Researcher: Which surface of the bacterial junction-cleaving nuclease RuvC does this minibinder cover? These are the starting sequences.

Target: MDEVPTDLRVLGIDPGSAVTGYGIVVLRGQELTALEYGAWRLDVRLPLEERLRQLYEAIVALVAGYRPQEVAIEDFYVGHARAAVTIGQVRAMALLAAAQAGLPVSLYRPLEVKQAVVGYGLGDKAQVQEMVRALLRLETAPQPPDAADALAVAICHALKRMAQQALRRASGGRP

Binder: MTEEQKKMAKALLKEAIKAKKAGDYEKMASVPFRAAEMLVPQLFAEYGDDDPEIRRLREEYLNQ

Predicted complex (target, then binder):
């Protein structure tokens, strides 16, 4: 798992109570490209268990279709207890789908994702969505915004994998 | 930090300071720069900033 494949496909998931974003990026060398992205809107007219089943099946289909190698999921707590429970249940569907496919999962907090994508150098003026567009070299920011957020999670993971590989090479010599 | 890690951290910080002073948005929004910027906090967390030049460069970068 420490070695970065030649073409690393990363699935990012942005769990939400009404809308869940997804994004798949490909890391090749030092370049990132978007393979697929979008969002799933849960039908609030349905019972929670049916919403979760439909989400789970959508994630399974996405994994089967695009064959990501690693999964990154945003892990956060919202301040309202009920919303936090629902988002946790949504996150569990992504975790289960990844486990069923035998894929490694990494969890990232929102600040961690923002710092990876925006960094310190651009201050508060940079928007995550614009940085996602720039890093993936897209003509326009990904839509809907939930998809851009999920792509940000995938980018964060890919950048972390690049950084870890660089650190291992720098640490490979003798003390 | 090893001497190799110190050299890498100094080079990364100098490049980051240069890009920030120049307002080089395209460089700062590049994948290699983002990955390199992520590496600096990891080095400090693992090894500390016991090198005076690295400490000075980090402060300069954060205060720009």

Modeller: The binder's second helix lies across a largely nonpolar, helical patch that includes target L135, L159, M162, A163 and L167. Its first helix reaches target A170, and its third meets Y120 on a target loop. All structures and binding outcomes here are computed, not measured.

Researcher: What does A35->Q + L62->Q do to the binder?

Modeller: Predicted affinity is lower, so the start remains the working design. Binder A35 touches target M162, and L62 touches target Y120. Polar amides may suit these contacts poorly, but the variant has no reliable pose to check.

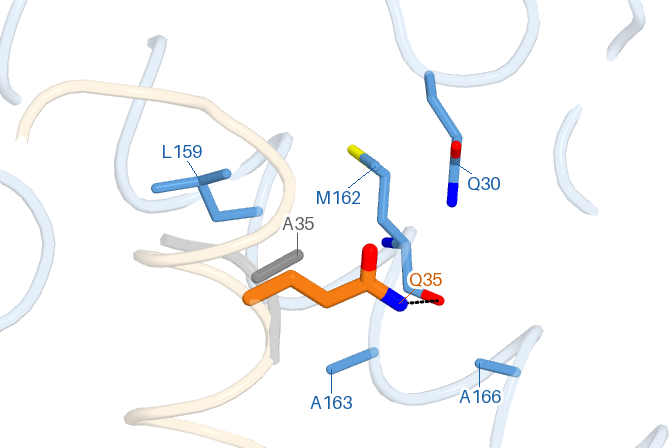
A35->Q near target M162, with the old side chain gray, the new one orange and target residues blue. Here and below, any dashes link polar atoms that lie close in one sampled model; the description keeps to bonds found in a majority of the models.

Researcher: And M38->F?

Modeller: It underperforms in silico. Binder M38 fits among target A116, L159 and K160. A rigid ring may fit less well than flexible methionine, though its placement is uncertain.

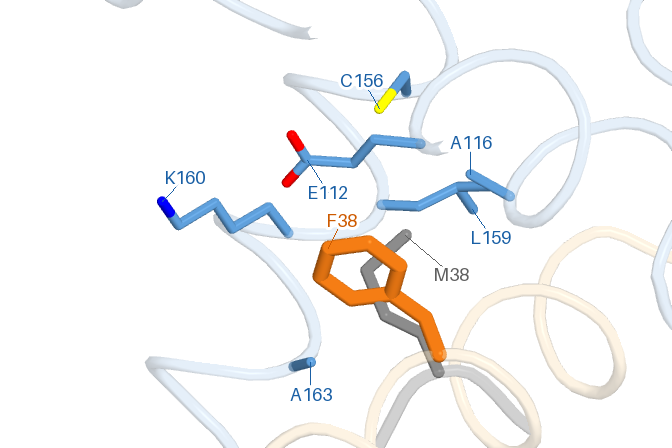
M38->F among target A116, L159 and K160.

Researcher: What about Q5->H + S30->V?

Modeller: Computed binding goes down. Binder Q5 hydrogen-bonds to target S171, while S30 only grazes target L135. Histidine might miss that bond, but no dependable complex emerges.

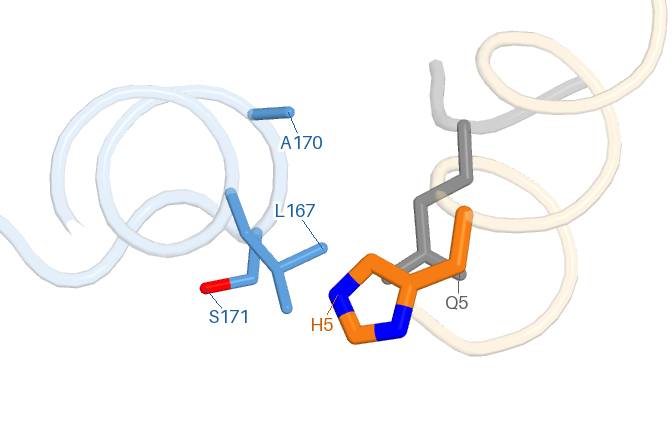
Q5->H near target A170 and S171.

Researcher: How does V31->Q + M38->V fare?

Modeller: The modelled interaction gets much weaker, with no trustworthy pose. Binder V31 sits against target Q30, L32 and M162. Making it polar while shortening M38 plausibly erodes two hydrophobic contacts.

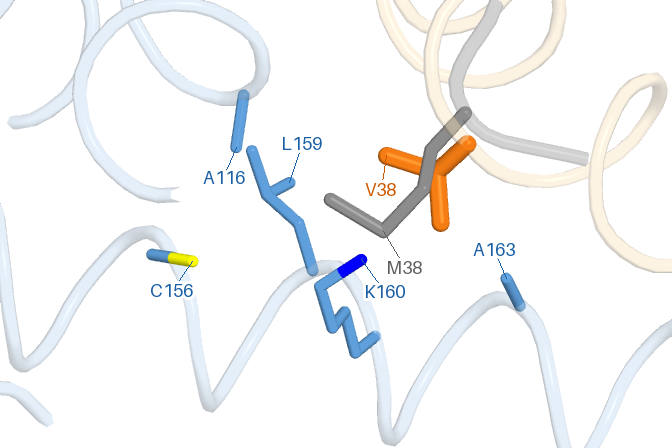
M38->V near target A116 and L159.

Researcher: And P32->L by itself?

Modeller: Predicted affinity is far lower, and the docking is unresolved. Binder P32 touches only target Q30, which hardly explains this. Proline may help shape the start of the second helix.

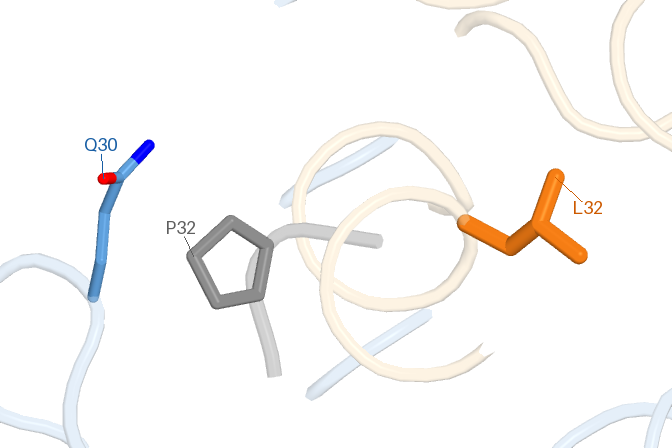
P32->L beside target Q30, overlaid on the earlier pose.

Researcher: What happens with V31->P + L62->K?

Modeller: Computed binding is essentially unchanged, and neither replacement is kept. Binder P31 retains target L32 and trades Q30 and M162 for L135. Lysine gives up leucine's steady contact with target Y120.

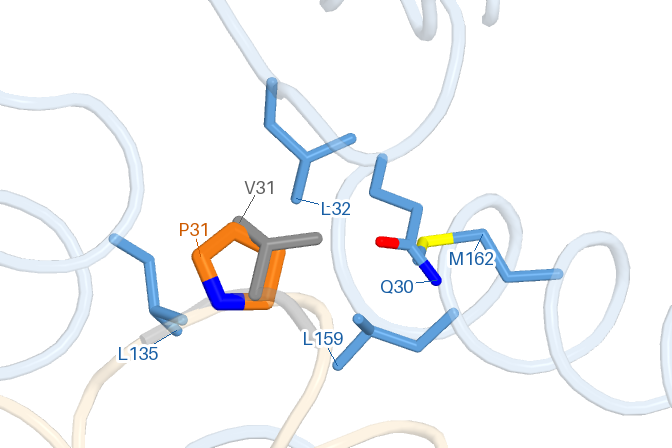
V31->P near target L32 and L135.

Researcher: And Y25->V + L39->K?

Modeller: This variant is predicted to bind more weakly, in an uncertain orientation. Binder Y25 rests on target M131, and L39 on target A163 and L167. Losing the ring or putting charge on that nonpolar surface could be responsible.

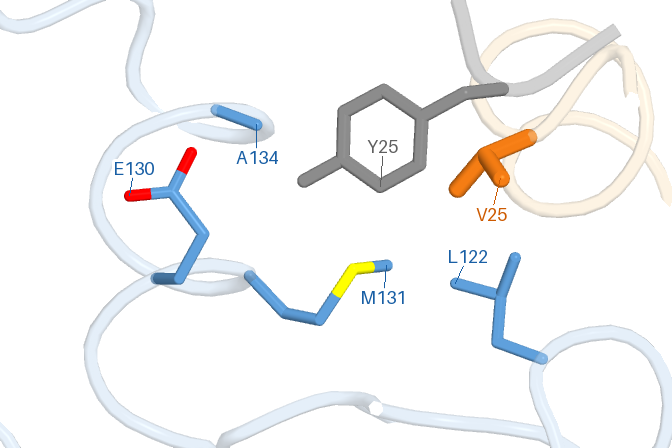
Y25->V near target M131, overlaid on the earlier pose.

Researcher: What does M28->W + L62->I give?

Modeller: It outperforms the start in silico and becomes the working design. Binder M28 touches target L122, whereas tryptophan packs against target G121 and M131 and hydrogen-bonds to the V118 backbone. Binder I62 keeps target Y120, though E37 loses it. The indole's breadth and NH donor may help, but the replacements are not separated.

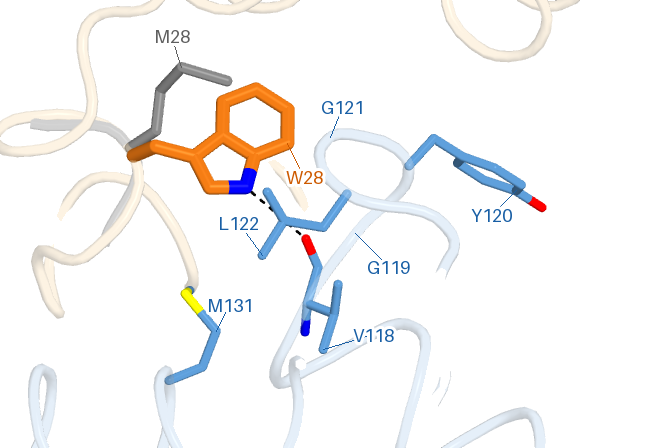
M28->W near target V118, G121 and M131.

Researcher: On that background, A29->L?

Modeller: Computed binding drops sharply. Leucine keeps target M131 and adds A134, and binder R34 gains bonds to the target's V117 and V118 backbone. However, binder W28 loses its V118 bond and L43 leaves target L167, suggesting that the bulk disturbs the fit.

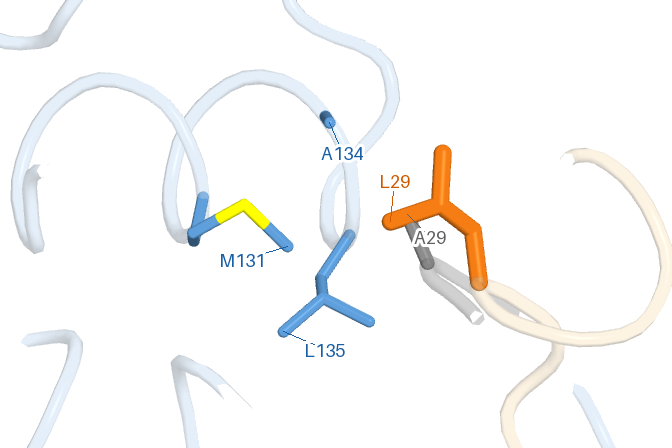
A29->L beside target M131 and A134.

Researcher: And P41->R?

Modeller: Predicted affinity is higher, and arginine joins the working design. Binder P41 has no consistent target contact by this stage, whereas arginine reaches target Q115. Removing a proline may also steady the helix.

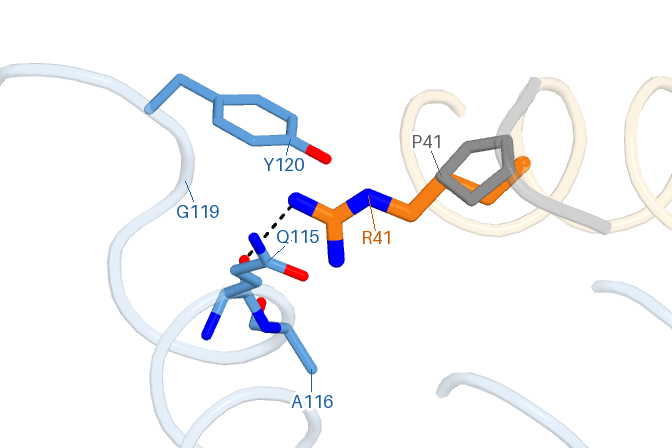
P41->R near target Q115.

Researcher: What about L39->P + Y61->K?

Modeller: It underperforms badly in silico, without a credible pose. Binder L39 covers target A163, A166 and L167, and Y61 meets target Y120. Proline probably distorts the helix, while lysine removes an aromatic contact.

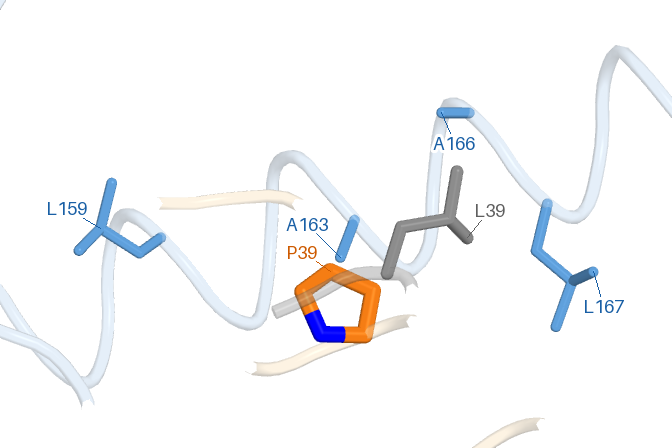
L39->P near target A163 and L167, overlaid on the earlier pose.

Researcher: And V31->P alone?

Modeller: The modelled interaction gets weaker. Proline keeps target L32 and M162, exchanging Q30 for L135. Binder K20, Y25 and W28 lose hydrogen bonds to target Y120, E130 and V118, respectively. The earlier neutral result with L62->K suggests that proline's effect depends on context.

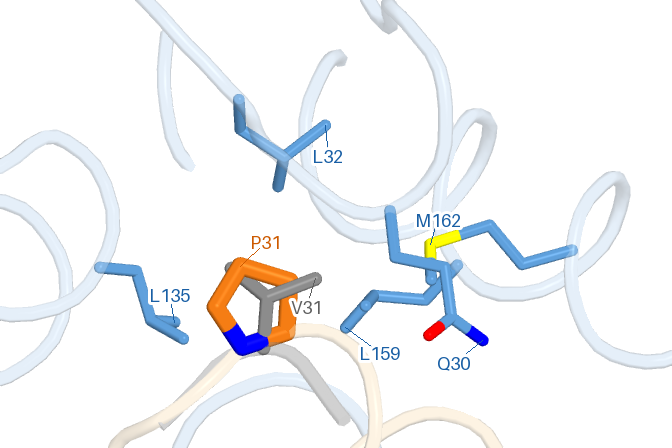
V31->P among target L32, L135 and M162.

Researcher: How does Y25->V + M38->I do?

Modeller: Computed binding goes down. Binder Y25 hydrogen-bonds to target E130 and covers M131, while valine touches only target L122. Isoleucine keeps methionine's partners, but binder L39 loses target A163 and W28 loses G119, so either replacement could contribute.

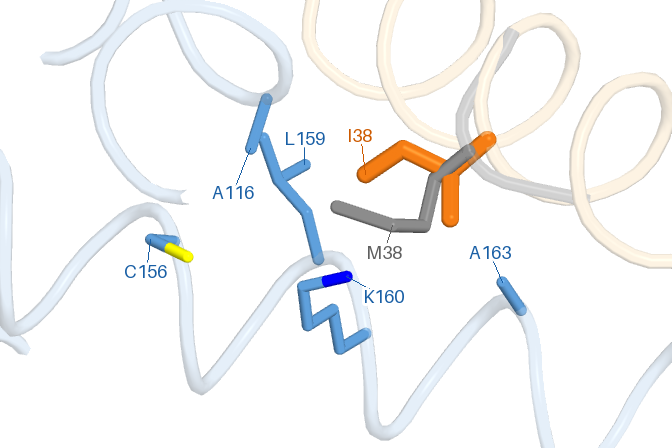
M38->I among target A116, L159 and A163.

Researcher: And W28->F + E46->R?

Modeller: The variant is predicted to bind far more weakly, with no settled placement. Phenylalanine cannot donate tryptophan's hydrogen bond to target V118. Binder E46 only brushes target L167, though reversing its charge could matter too.

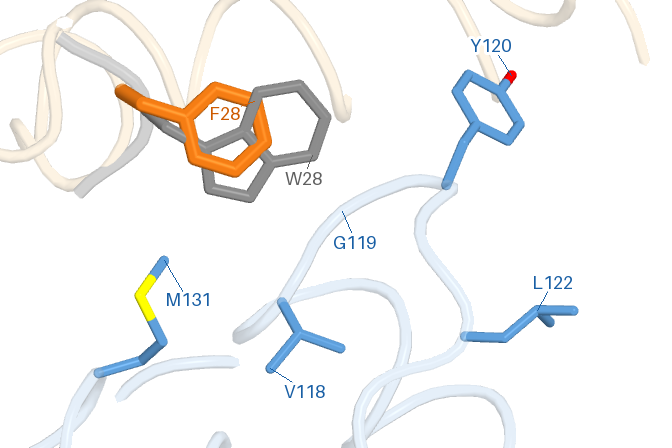
W28->F near target V118 and M131.

Researcher: What of R34->L + Q42->R?

Modeller: Predicted affinity is much lower. Binder R34 lies along target L135 and L159, and Q42 skims target K160. Leucine lacks arginine's reach, and a new positive charge might repel K160, but the geometry is too uncertain to tell.

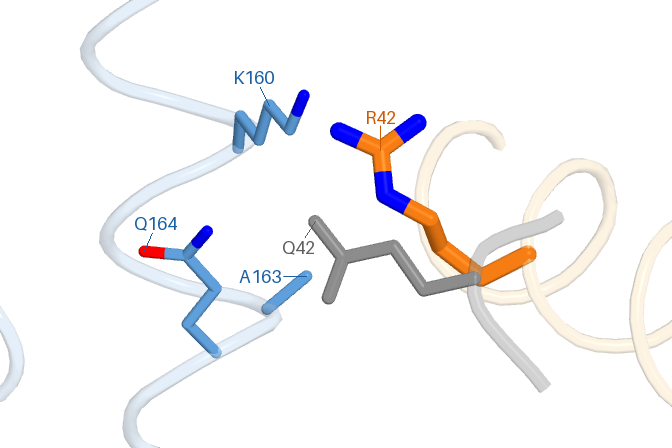
Q42->R near target K160, overlaid on the earlier pose.

Researcher: And Y25->L + V31->F?

Modeller: The modelled interaction gets far weaker. Phenylalanine keeps valine's partners and adds target L27, A158 and L159, but leucine loses tyrosine's hold on target E130 and M131. Extra contacts evidently need not mean a better fit.

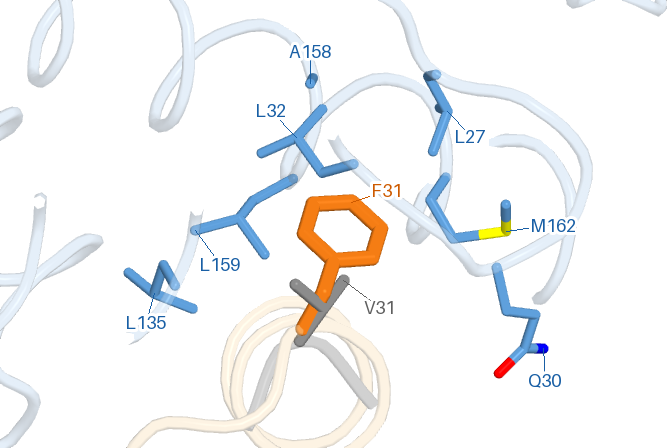
V31->F among target L27, L32 and M162.

Researcher: What does M38->H + Y61->R do?

Modeller: Computed binding falls steeply. Histidine keeps target L159 and K160 but loses A116 and A163, perhaps being too short and polar. Arginine still meets target Y120, although binder K20 loses its bond to that backbone.

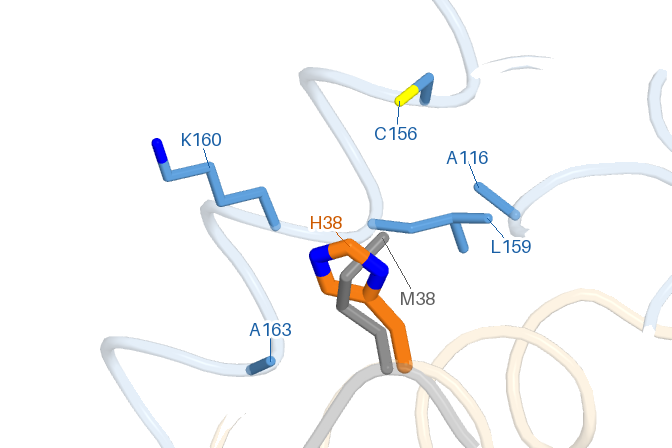
M38->H near target L159 and K160.

Researcher: And S30->W + Y61->T?

Modeller: It underperforms by a wide margin in silico. Tryptophan finds no lasting contact where serine grazes target L135, and threonine scarcely reaches target Y120. The binder shifts, with its W28 and A29 leaving target M131.

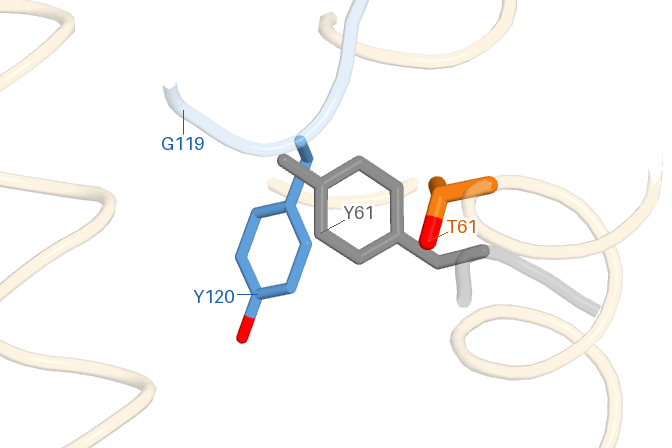
Y61->T near target G119 and Y120.

Researcher: What about L39->I + L43->A?

Modeller: It is predicted to bind more tightly, and both replacements are kept. Binder I39 retains target A163, A166 and L167, and A43 still touches L167. Binder T2 and Q5 gain hydrogen bonds to the backbone of target A170 and L167, respectively, while Y25 loses its bond to target E130. Reduced bulk may let the first helix settle closer.

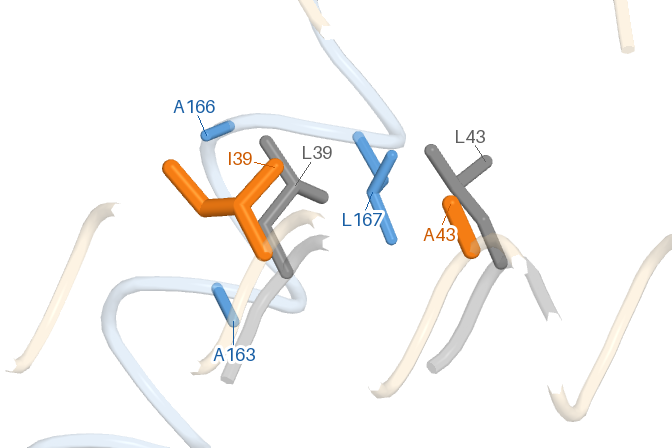
L39->I + L43->A beside target A163, A166 and L167.

Researcher: Which design is best overall?

Modeller: That one, carrying M28->W + L39->I + P41->R + L43->A + L62->I. Its predicted affinity is far higher than the start's, and its interface is confidently modelled.

Sequence: MTEEQKKMAKALLKEAIKAKKAGDYEKWASVPFRAAEMIVRQAFAEYGDDDPEIRRLREEYINQ

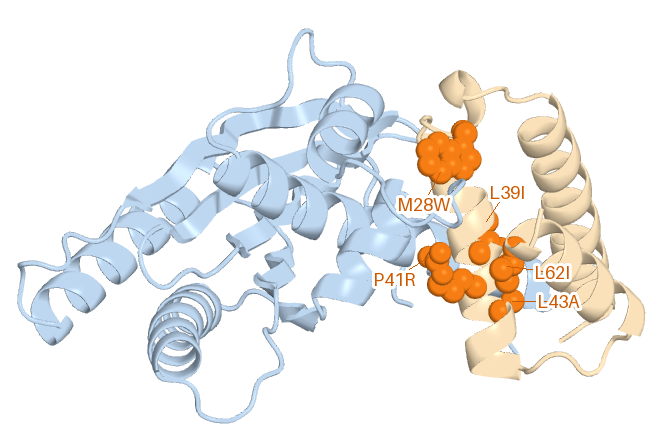
The final complex, with the target pale blue, the binder pale orange and replaced side chains as orange spheres.

Researcher: So what does this target want from a binder?

Modeller: The predictions favor nonpolar side chains of modest size along the second helix: V31 against target L32 and M162, A35 against M162, flexible M38 between A116 and L159, and I39 with small A43 against L167. Binder R34 and R41 supply the reach to bond with the backbone of target V118 and Q115, while T2 and Q5 do likewise at target A170 and L167. Broad W28 and small A29 suit target M131, and Y61 and I62 flank target Y120.

Replacing binder P32, enlarging A29, or putting phenylalanine at 38 or proline at 31 each lowers predicted affinity in isolation. Removing the Y25 or Y61 ring, or adding polarity at 31, 35, 38 or 39, also looks best avoided, though that evidence comes only from paired replacements.